Student: The target is a type II toxin-antitoxin system PemK/MazF family toxin from Enterococcus.

Target sequence: MMMNKNDIFIGYLPFSNQLNTGKIRPVLLIAKENELVHVFKITSQYESKSKHIKKQYYQIQNWEEAGLKKKSWIDIGAAKTIDLNQLKIKKIGQLSINDQEHLALFIKAFYGAK

Starting nanobody: QVQLVESGGGLVRTGGSLRLSCAASGSTISLDNVKWYRQAPGLQREWIATILPAGLRYYASSVEGRFTGSRENEETVYLYLNNLEPEDTAVYYCEVPDDDGEVSYWGQGTQVTVSS

Here is the predicted structure of the unmutated complex.
């Protein structure tokens, strides 16, 4: 399966602190190293987060074009590593070029201003 | 219960180097998202570095170029402190947020003292 940076996948992601629990969620591919895939988590649950956490949430502009079913955010402070030997993911789309450019600027502004 | 443990602090002269370690004990907690902070006497705790997977590493401007984060094994995240200055004297902490960012795990801190 061809996997590229900025592709969007969906799959079951176990919670790191809880046995036998997890959530099906979309993720943004950052990098692939052999069978390890590094991703940012994507969520539609923005309004319930604290103001501090919202600062690391990038709002996807063209979320429907990217294959998402509702307004969604990329959490640039919440990376995960997925082992493809243990978990299966399915490609559902790719970030639009506009969102790829805006996301890059968002990351630079969030971390560069510190 | 999850505990983070920082280690590697000590007394060093200006221009010296130290290697700090952040490790989790007896836990399933992931070290994929490790943040480093420091707190000098009388000052607010200051973010200094964030170490993410895929080689993504971010630094505060006050330490960029001198401090380097590293993942050299599966159990520990390191922070290399180079060209230390007296202004770097502080207690250094690592923090690992949970999956939702609602709860954070902190270590007890490790003291770094840089003499003239």
């Amino acid at each position: 399966m061809m996997m590229n940076k900025n592709d969007i996948f969906i799959g079951y992601l176990p919670f790191s602190n809880q046995l036998n629990t997890g959530k099906i969620r979309p993720v943004l591919l950052i990098a692939k190293e052999n069978e390890l895939v590094h991703v940012f988590k994507i969520t539609s649950q923005y309004e319930s987060k604290s103001k501090h956490i919202k600062k690391q949430y990038y709002q996807i502009q063209n979320w429907e074009e990217a294959g998402l079913k509702k307004k969604s955010w990329i959490d640039i402070g919440a990376a995960k590593t997925i082992d493809l030997n243990q978990l299966k993911i399915k490609k559902i789309g790719q970030l639009s070029i506009n969102d790829q450019e805006h996301l890059a600027l968002f990351i630079k502004a969030f971390y560069g201003a510190k | 219960q999850v505990q983070l443990v920082e280690s590697g602090g000590g007394l060093v002269r200006t221009g010296g180097s130290l290697r700090l370690s952040c490790a989790a004990s007896g836990s399933t907690i992931s070290l994929d998202n490790v943040k480093w902070y420091r707190q000098a006497p009388g000052l607010q705790r200051e973010w200094i570095a964030t170490i993410l997977p895929a080689g993504l590493r971010y630094y505060a401007s006050s330490v960029e170029g001198r401090f380097t984060g590293s993942r050299e094994n599966e159990e520990t995240v390191y922070l290399y402190l180079n060209n230390l200055e007296p202004e770097d004297t502080a207690v250094y902490y690592c923090e690992v947020p949970d999956d939702d960012g609602e709860v954070s795990y902190w270590g007890q801190g490790t003291q770094v003292t840089v003499s003239s």

All structures and outcomes here are predictions, with no measured affinities behind them. How does the candidate with binder edits D32A and D100N fare?

Tutor: Predicted binding is far weaker, so the starting design remains the template. D32 in CDR1 only grazes the target's A79, K80 and T81, and D100 in CDR3 grazes its R25 and K49. With both negative charges removed, the nanobody has no reliable placement, which such light contacts do not explain.

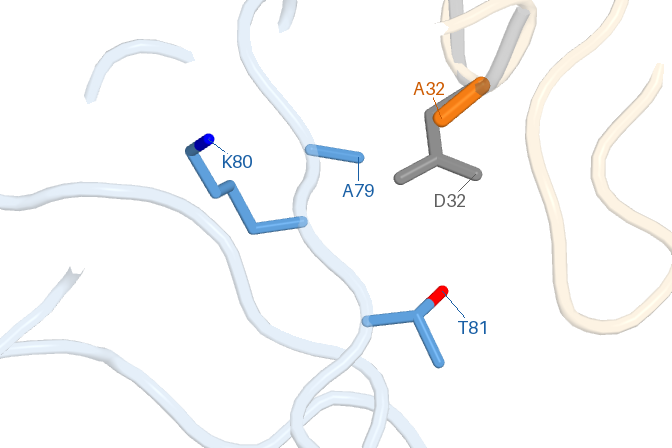
D32A is overlaid on the earlier pose beside target A79, K80 and T81, with the old side chain gray, the new one orange and target residues blue. Here and below, any dashes link polar atoms that lie close in one sampled model; the discussion ignores those that don't recur across predictions.

Student: What about P53A in CDR2?

Tutor: It ranks far worse. The proline rests against target H38 and A79, and with alanine no convincing complex forms. This template may depend on the ring's contact surface or on the way it stiffens the loop.

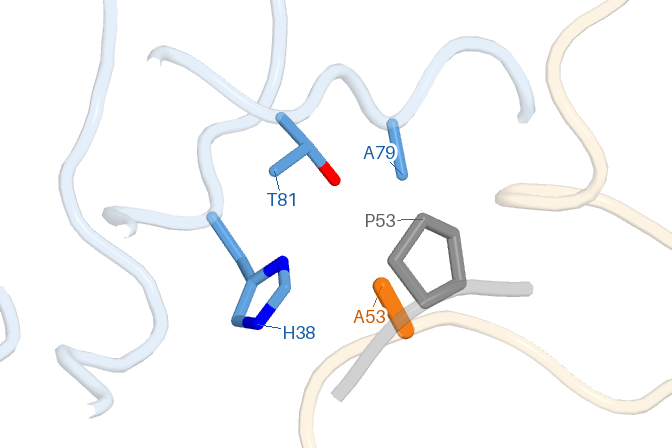
P53A is shown with target H38, A79 and T81.

Student: And N33Q in CDR1 with G101R in CDR3?

Tutor: Computed binding goes down sharply. N33 hydrogen-bonds to the backbone of target A79, while G101 brushes target I53. Glutamine lengthens the amide's reach and arginine adds bulk and charge, so either could be why the pose becomes uncertain.

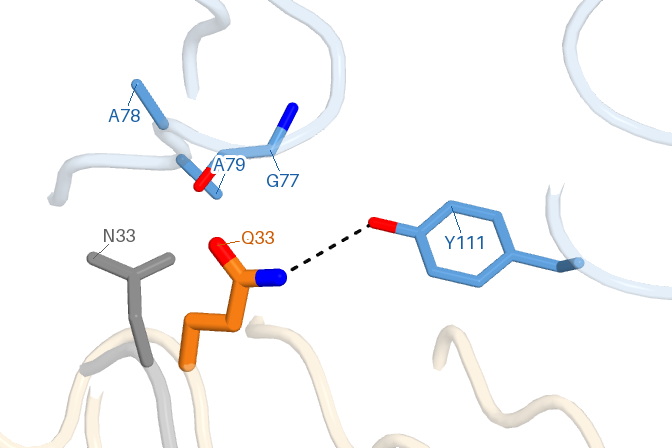
N33Q appears near target G77, A78, A79 and Y111.

Student: What if P53A comes with A54G?

Tutor: That candidate comes out behind in the prediction. Both original residues lie against target H38, and the proline also meets target A79. Trimming them probably removes packing and loosens CDR2, though there is no dependable pose to inspect.

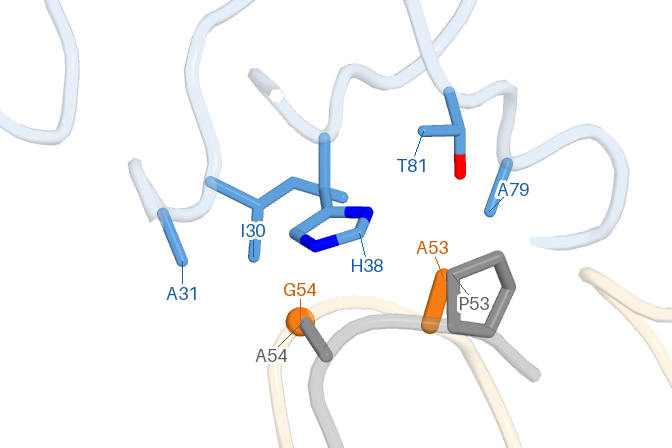
P53A and A54G are drawn with target I30, A31, H38, A79 and T81.

Student: Does I29V in CDR1 change anything?

Tutor: Predicted binding is about the same, and the template stays. Both side chains just skim target S16, so the extra carbon of isoleucine seems to contribute little.

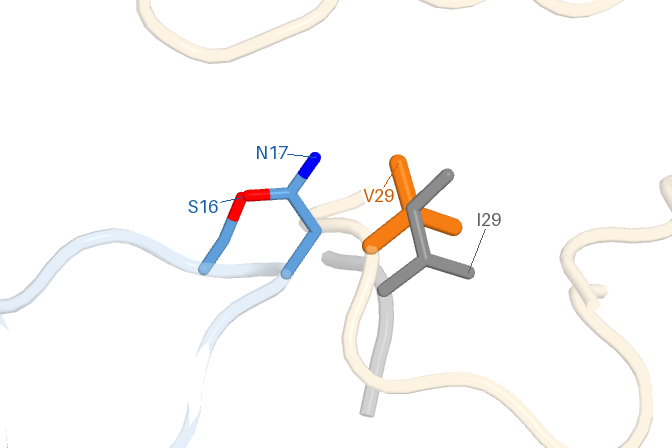
I29V is shown beside target S16 and N17.

Student: How about N33I, P53A and D100N together?

Tutor: This candidate ranks better and becomes the template, with a shifted pose. Position 33 trades its hydrogen bond for packing against target G77, A79 and Y111, a patch suited to a nonpolar side chain. A53 keeps only a faint touch on target H38, and the backbone of N100 hydrogen-bonds to target Q56.

Elsewhere, binder D32 settles against target A79, framework W47 meets target G112, and binder T50 bonds to the backbone of target Y111. Binder D99 loses its packing with target F15 and its backbone bond to target K41. No single edit can take the credit from this comparison, but P53A, harmful alone, is tolerated in this company.

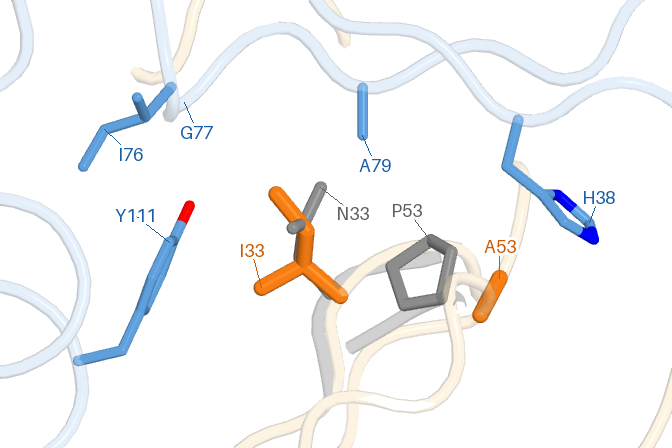
N33I and P53A are shown with target H38, I76, G77, A79 and Y111, with the old binder overlaid on the new pose.

Student: What does the reversal N100D do?

Tutor: It makes predicted binding much weaker and leaves no trustworthy pose, so asparagine matters in this template. Its bond to target Q56 uses the backbone, which aspartate also has, so that contact does not explain the drop. Another negative charge in an already acidic CDR3 might alter the loop's shape.

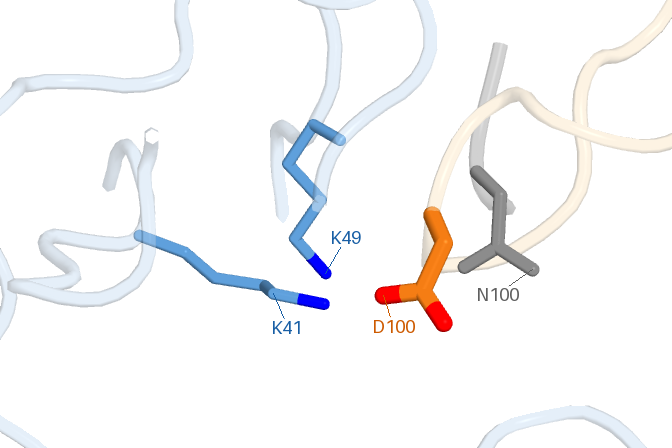
N100D appears with target K41 and K49.

Student: What happens with T28S, L52G and G101L?

Tutor: They fall far behind in the prediction, with no settled binding mode. T28 in CDR1 has no consistent partner, but L52 in CDR2 leans on target F40 and Y111, and the backbone of G101 bonds to target H52. Stripping leucine from those aromatic rings or crowding the glycine site could each be costly.

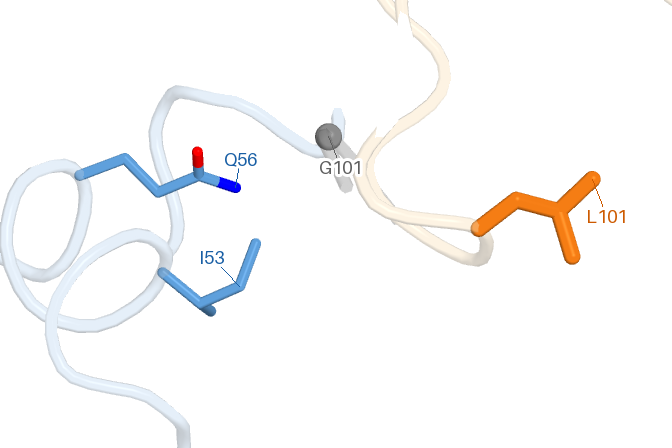
G101L is overlaid on the earlier pose near target I53 and Q56.

Student: And L52G with G101N?

Tutor: Again computed binding goes down steeply, and the placement is unresolved. The same aromatic packing and backbone bond are at stake. Keeping T28 and making position 101 polar brings no rescue, but the two edits' effects remain entangled.

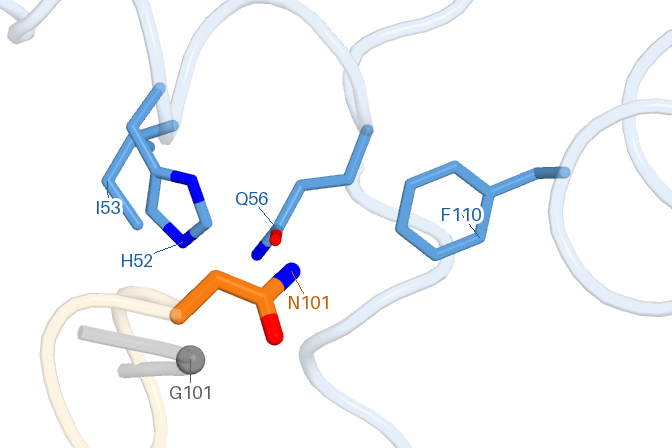
G101N is overlaid on the earlier pose with target H52, I53, Q56 and F110.

Student: How does D32A do alone?

Tutor: Predicted binding is far stronger, making this the new template. Aspartate lies against target A79 and hydrogen-bonds to target T81, whereas alanine nestles against target H38. Binder S30 now bonds to that threonine, binder I33 reaches target A78, and framework R71 forms a salt bridge with target E33. In exchange, I33 leaves target G77, L52 leaves target F40, and T50 loses its bond to target Y111.

A small, uncharged residue plausibly lets the neighbours seat better. That appears to depend on context, since D32A with D100N ranks far worse in the starting design, which still has N33 and P53.

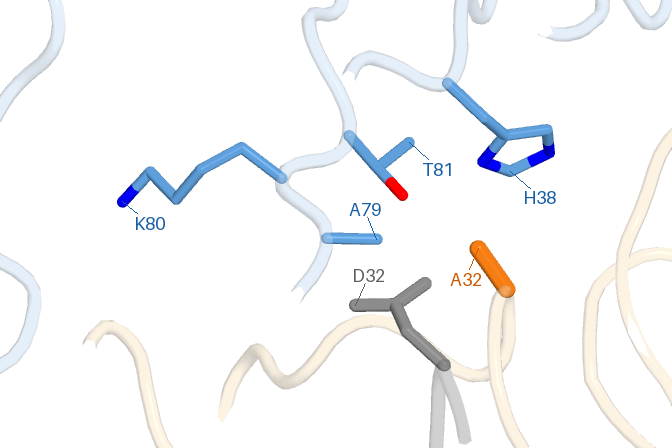
D32A is drawn with target H38, A79, K80 and T81.

Student: What about I33P, L52V and N100Y?

Tutor: The candidate ranks much worse and cannot be placed with confidence. In the template, I33 covers target A78, A79 and Y111, L52 shares that tyrosine, and N100 hydrogen-bonds to target K41 and Q56. Proline constrains the backbone, valine shortens the reach, and tyrosine replaces a compact amide with a large ring. Any of them might be responsible.

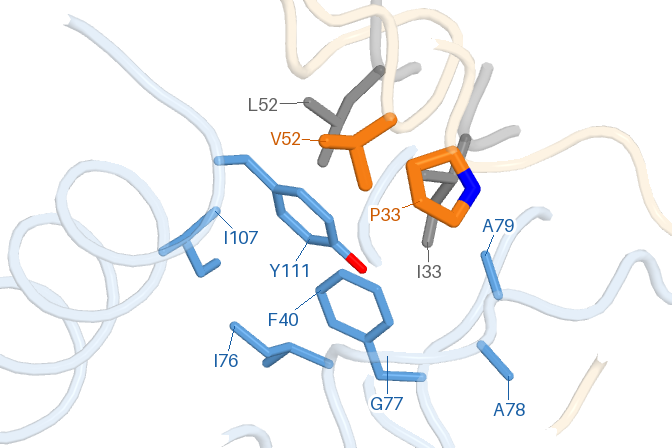
I33P and L52V appear with target F40, I76, G77, A78, A79, I107 and Y111.

Student: And S30I in CDR1 with G101S?

Tutor: Computed binding goes down a long way. S30 touches target K80 and hydrogen-bonds to target T81, while isoleucine only rests on the threonine. S101 gains a bond to target D75, binder D98 gains one to target S16, and W47 meets target Y111. However, A32 loses target H38 and N100 loses its backbone bond to target Q56. The new contacts apparently do not repay those displaced.

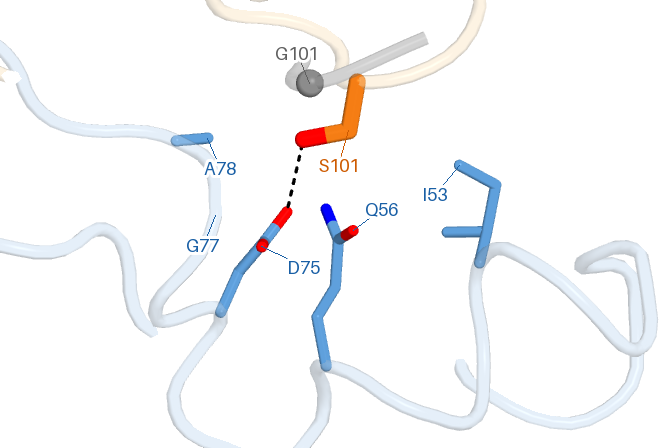
G101S is shown among target I53, Q56, D75, G77 and A78.

Student: What does L56M in CDR2 do?

Tutor: It comes out roughly level in the prediction and is not kept. Flexible methionine makes fuller contact with target I107 than leucine does, but that alone brings no clear benefit.

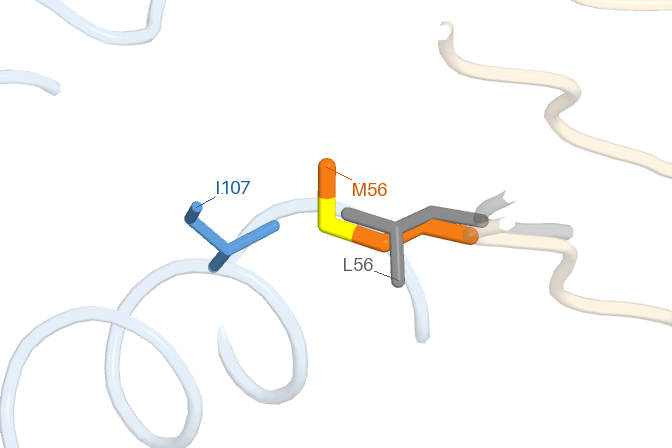
L56M is drawn beside target I107.

Student: How about P97K, D99W and G101F, all in CDR3?

Tutor: Predicted binding is weaker. D99 hydrogen-bonds to target S16 and K41 and forms a salt bridge with target K80. Tryptophan exchanges these bonds for packing across target V39, F40, K41, A79 and K80. F101 lies against target I53, while position 97 stays peripheral. Binder E102 loses its contact with I53, and N100 loses its hydrogen bonds. Aromatic bulk seems a poor substitute for this polar network, though no edit is isolated.

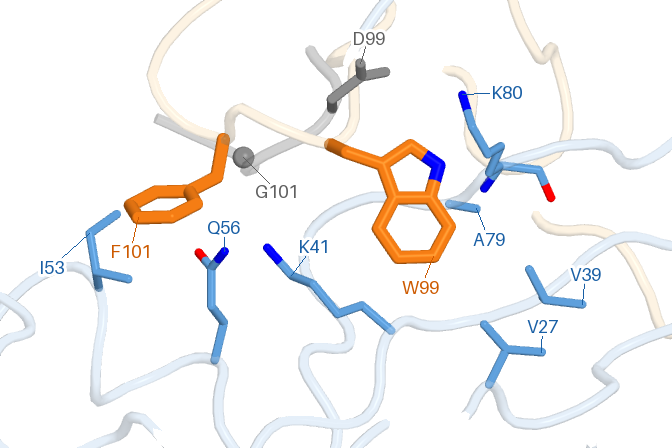
D99W and G101F appear with target V27, V39, K41, I53, Q56, A79 and K80.

Student: And I33N with E102K in CDR3?

Tutor: This candidate ranks far worse, and its pose is uncertain. Asparagine removes the nonpolar side chain covering target A78, A79 and Y111, while lysine reverses the charge of a residue resting on target I53. Either edit could account for the decline.

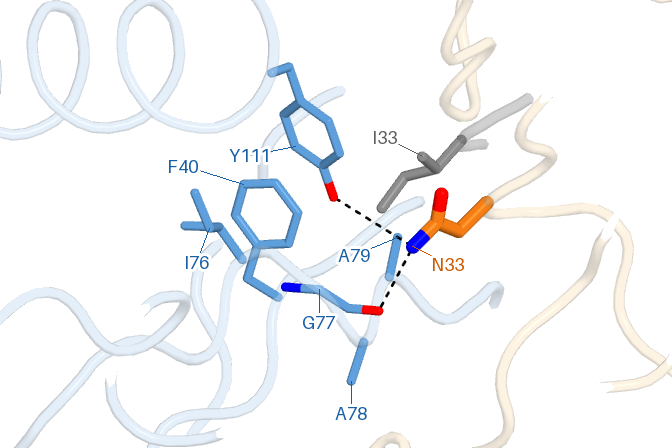
I33N is shown with target F40, I76, G77, A78, A79 and Y111.

Student: What if A54G accompanies L56M?

Tutor: The pair comes out ahead in the prediction, and both edits enter the template. M56 again sits against target I107. Since that edit alone is neutral, A54G appears to make the difference, by itself or in cooperation with it. The contacts do not say why, as alanine and glycine both only skirt target K5, I30 and A31. Glycine may let the loop turn more comfortably in this template, although it does not rescue P53A in the starting design.

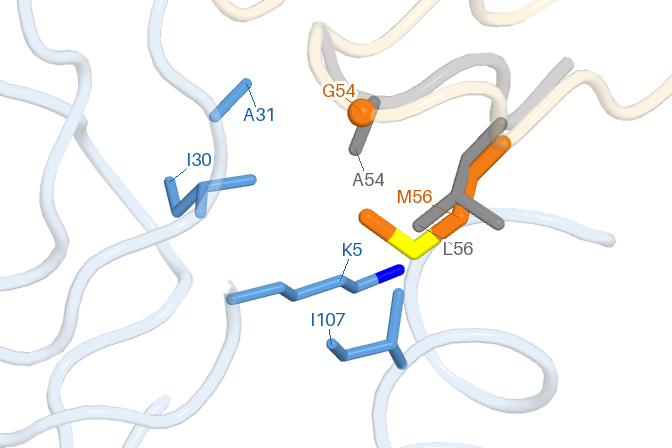
A54G and L56M are drawn with target K5, I30, A31 and I107.

Student: How do S30E, Y58L and D99F fare?

Tutor: Computed binding goes down, so the template stays. E30 keeps a hydrogen bond to target T81, adds one to its backbone, and lies against it and target K80. In CDR2, L58 retains tyrosine's contacts with target K108, Y111 and G112 but loses I107, while binder M56 gains target A104 and K108.

F99 spreads over target F15, S16, N17 and K80 and makes a backbone bond to that lysine, but gives up the salt bridge and the bonds to target S16 and K41. Binder N100 also loses its bond to K41. Those polar losses may outweigh the gains, though the edits cannot be separated.

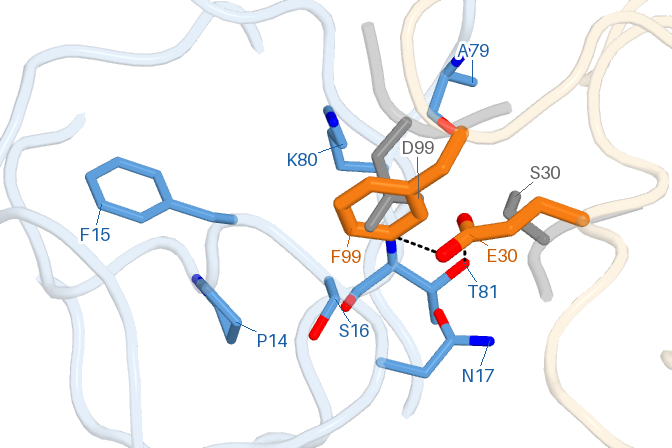
D99F and S30E appear with target P14, F15, S16, N17, A79, K80 and T81.

Student: Which design is best overall, and what does this target want from a binder?

Tutor: The best carries D32A, N33I, P53A, A54G, L56M and D100N. Its predicted binding is far stronger than the starting design's, and its interface is modelled with confidence.

Final nanobody: QVQLVESGGGLVRTGGSLRLSCAASGSTISLAIVKWYRQAPGLQREWIATILAGGMRYYASSVEGRFTGSRENEETVYLYLNNLEPEDTAVYYCEVPDDNGEVSYWGQGTQVTVSS

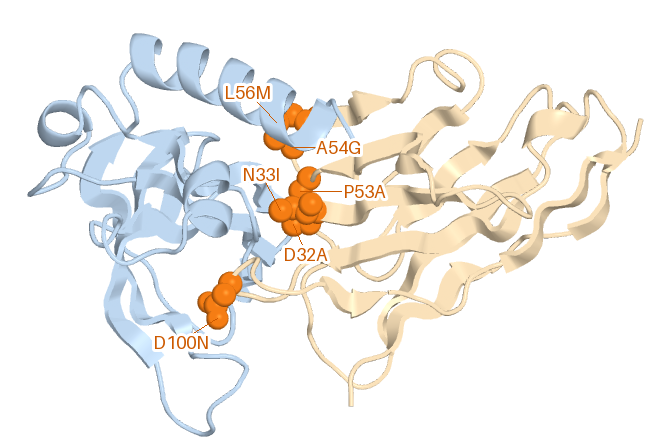
The whole final complex shows the target in pale blue and the binder in pale orange, with side chains that differ from the start as orange spheres.

The predictions favor a nonpolar cluster around target Y111, built from binder I33, L52 and Y58, with M56 on target I107 and W47 along the target's C-terminal end. They favor alanine at binder 32 beside target H38, and in this setting accept small residues at 53 and 54. Polar contacts surround that core: binder S30 with target T81, R71 with target E33, acidic D99 with target S16 and K80, and neutral N100 with target K41 and Q56.

They disfavor restoring aspartate at binder 100. Shortening L52, putting an aromatic ring at 99 or enlarging G101 also looks unfavorable, though each is seen only alongside other edits. Context matters throughout, since D32A, P53A and A54G all appear in candidates that rank worse as well as in the best design.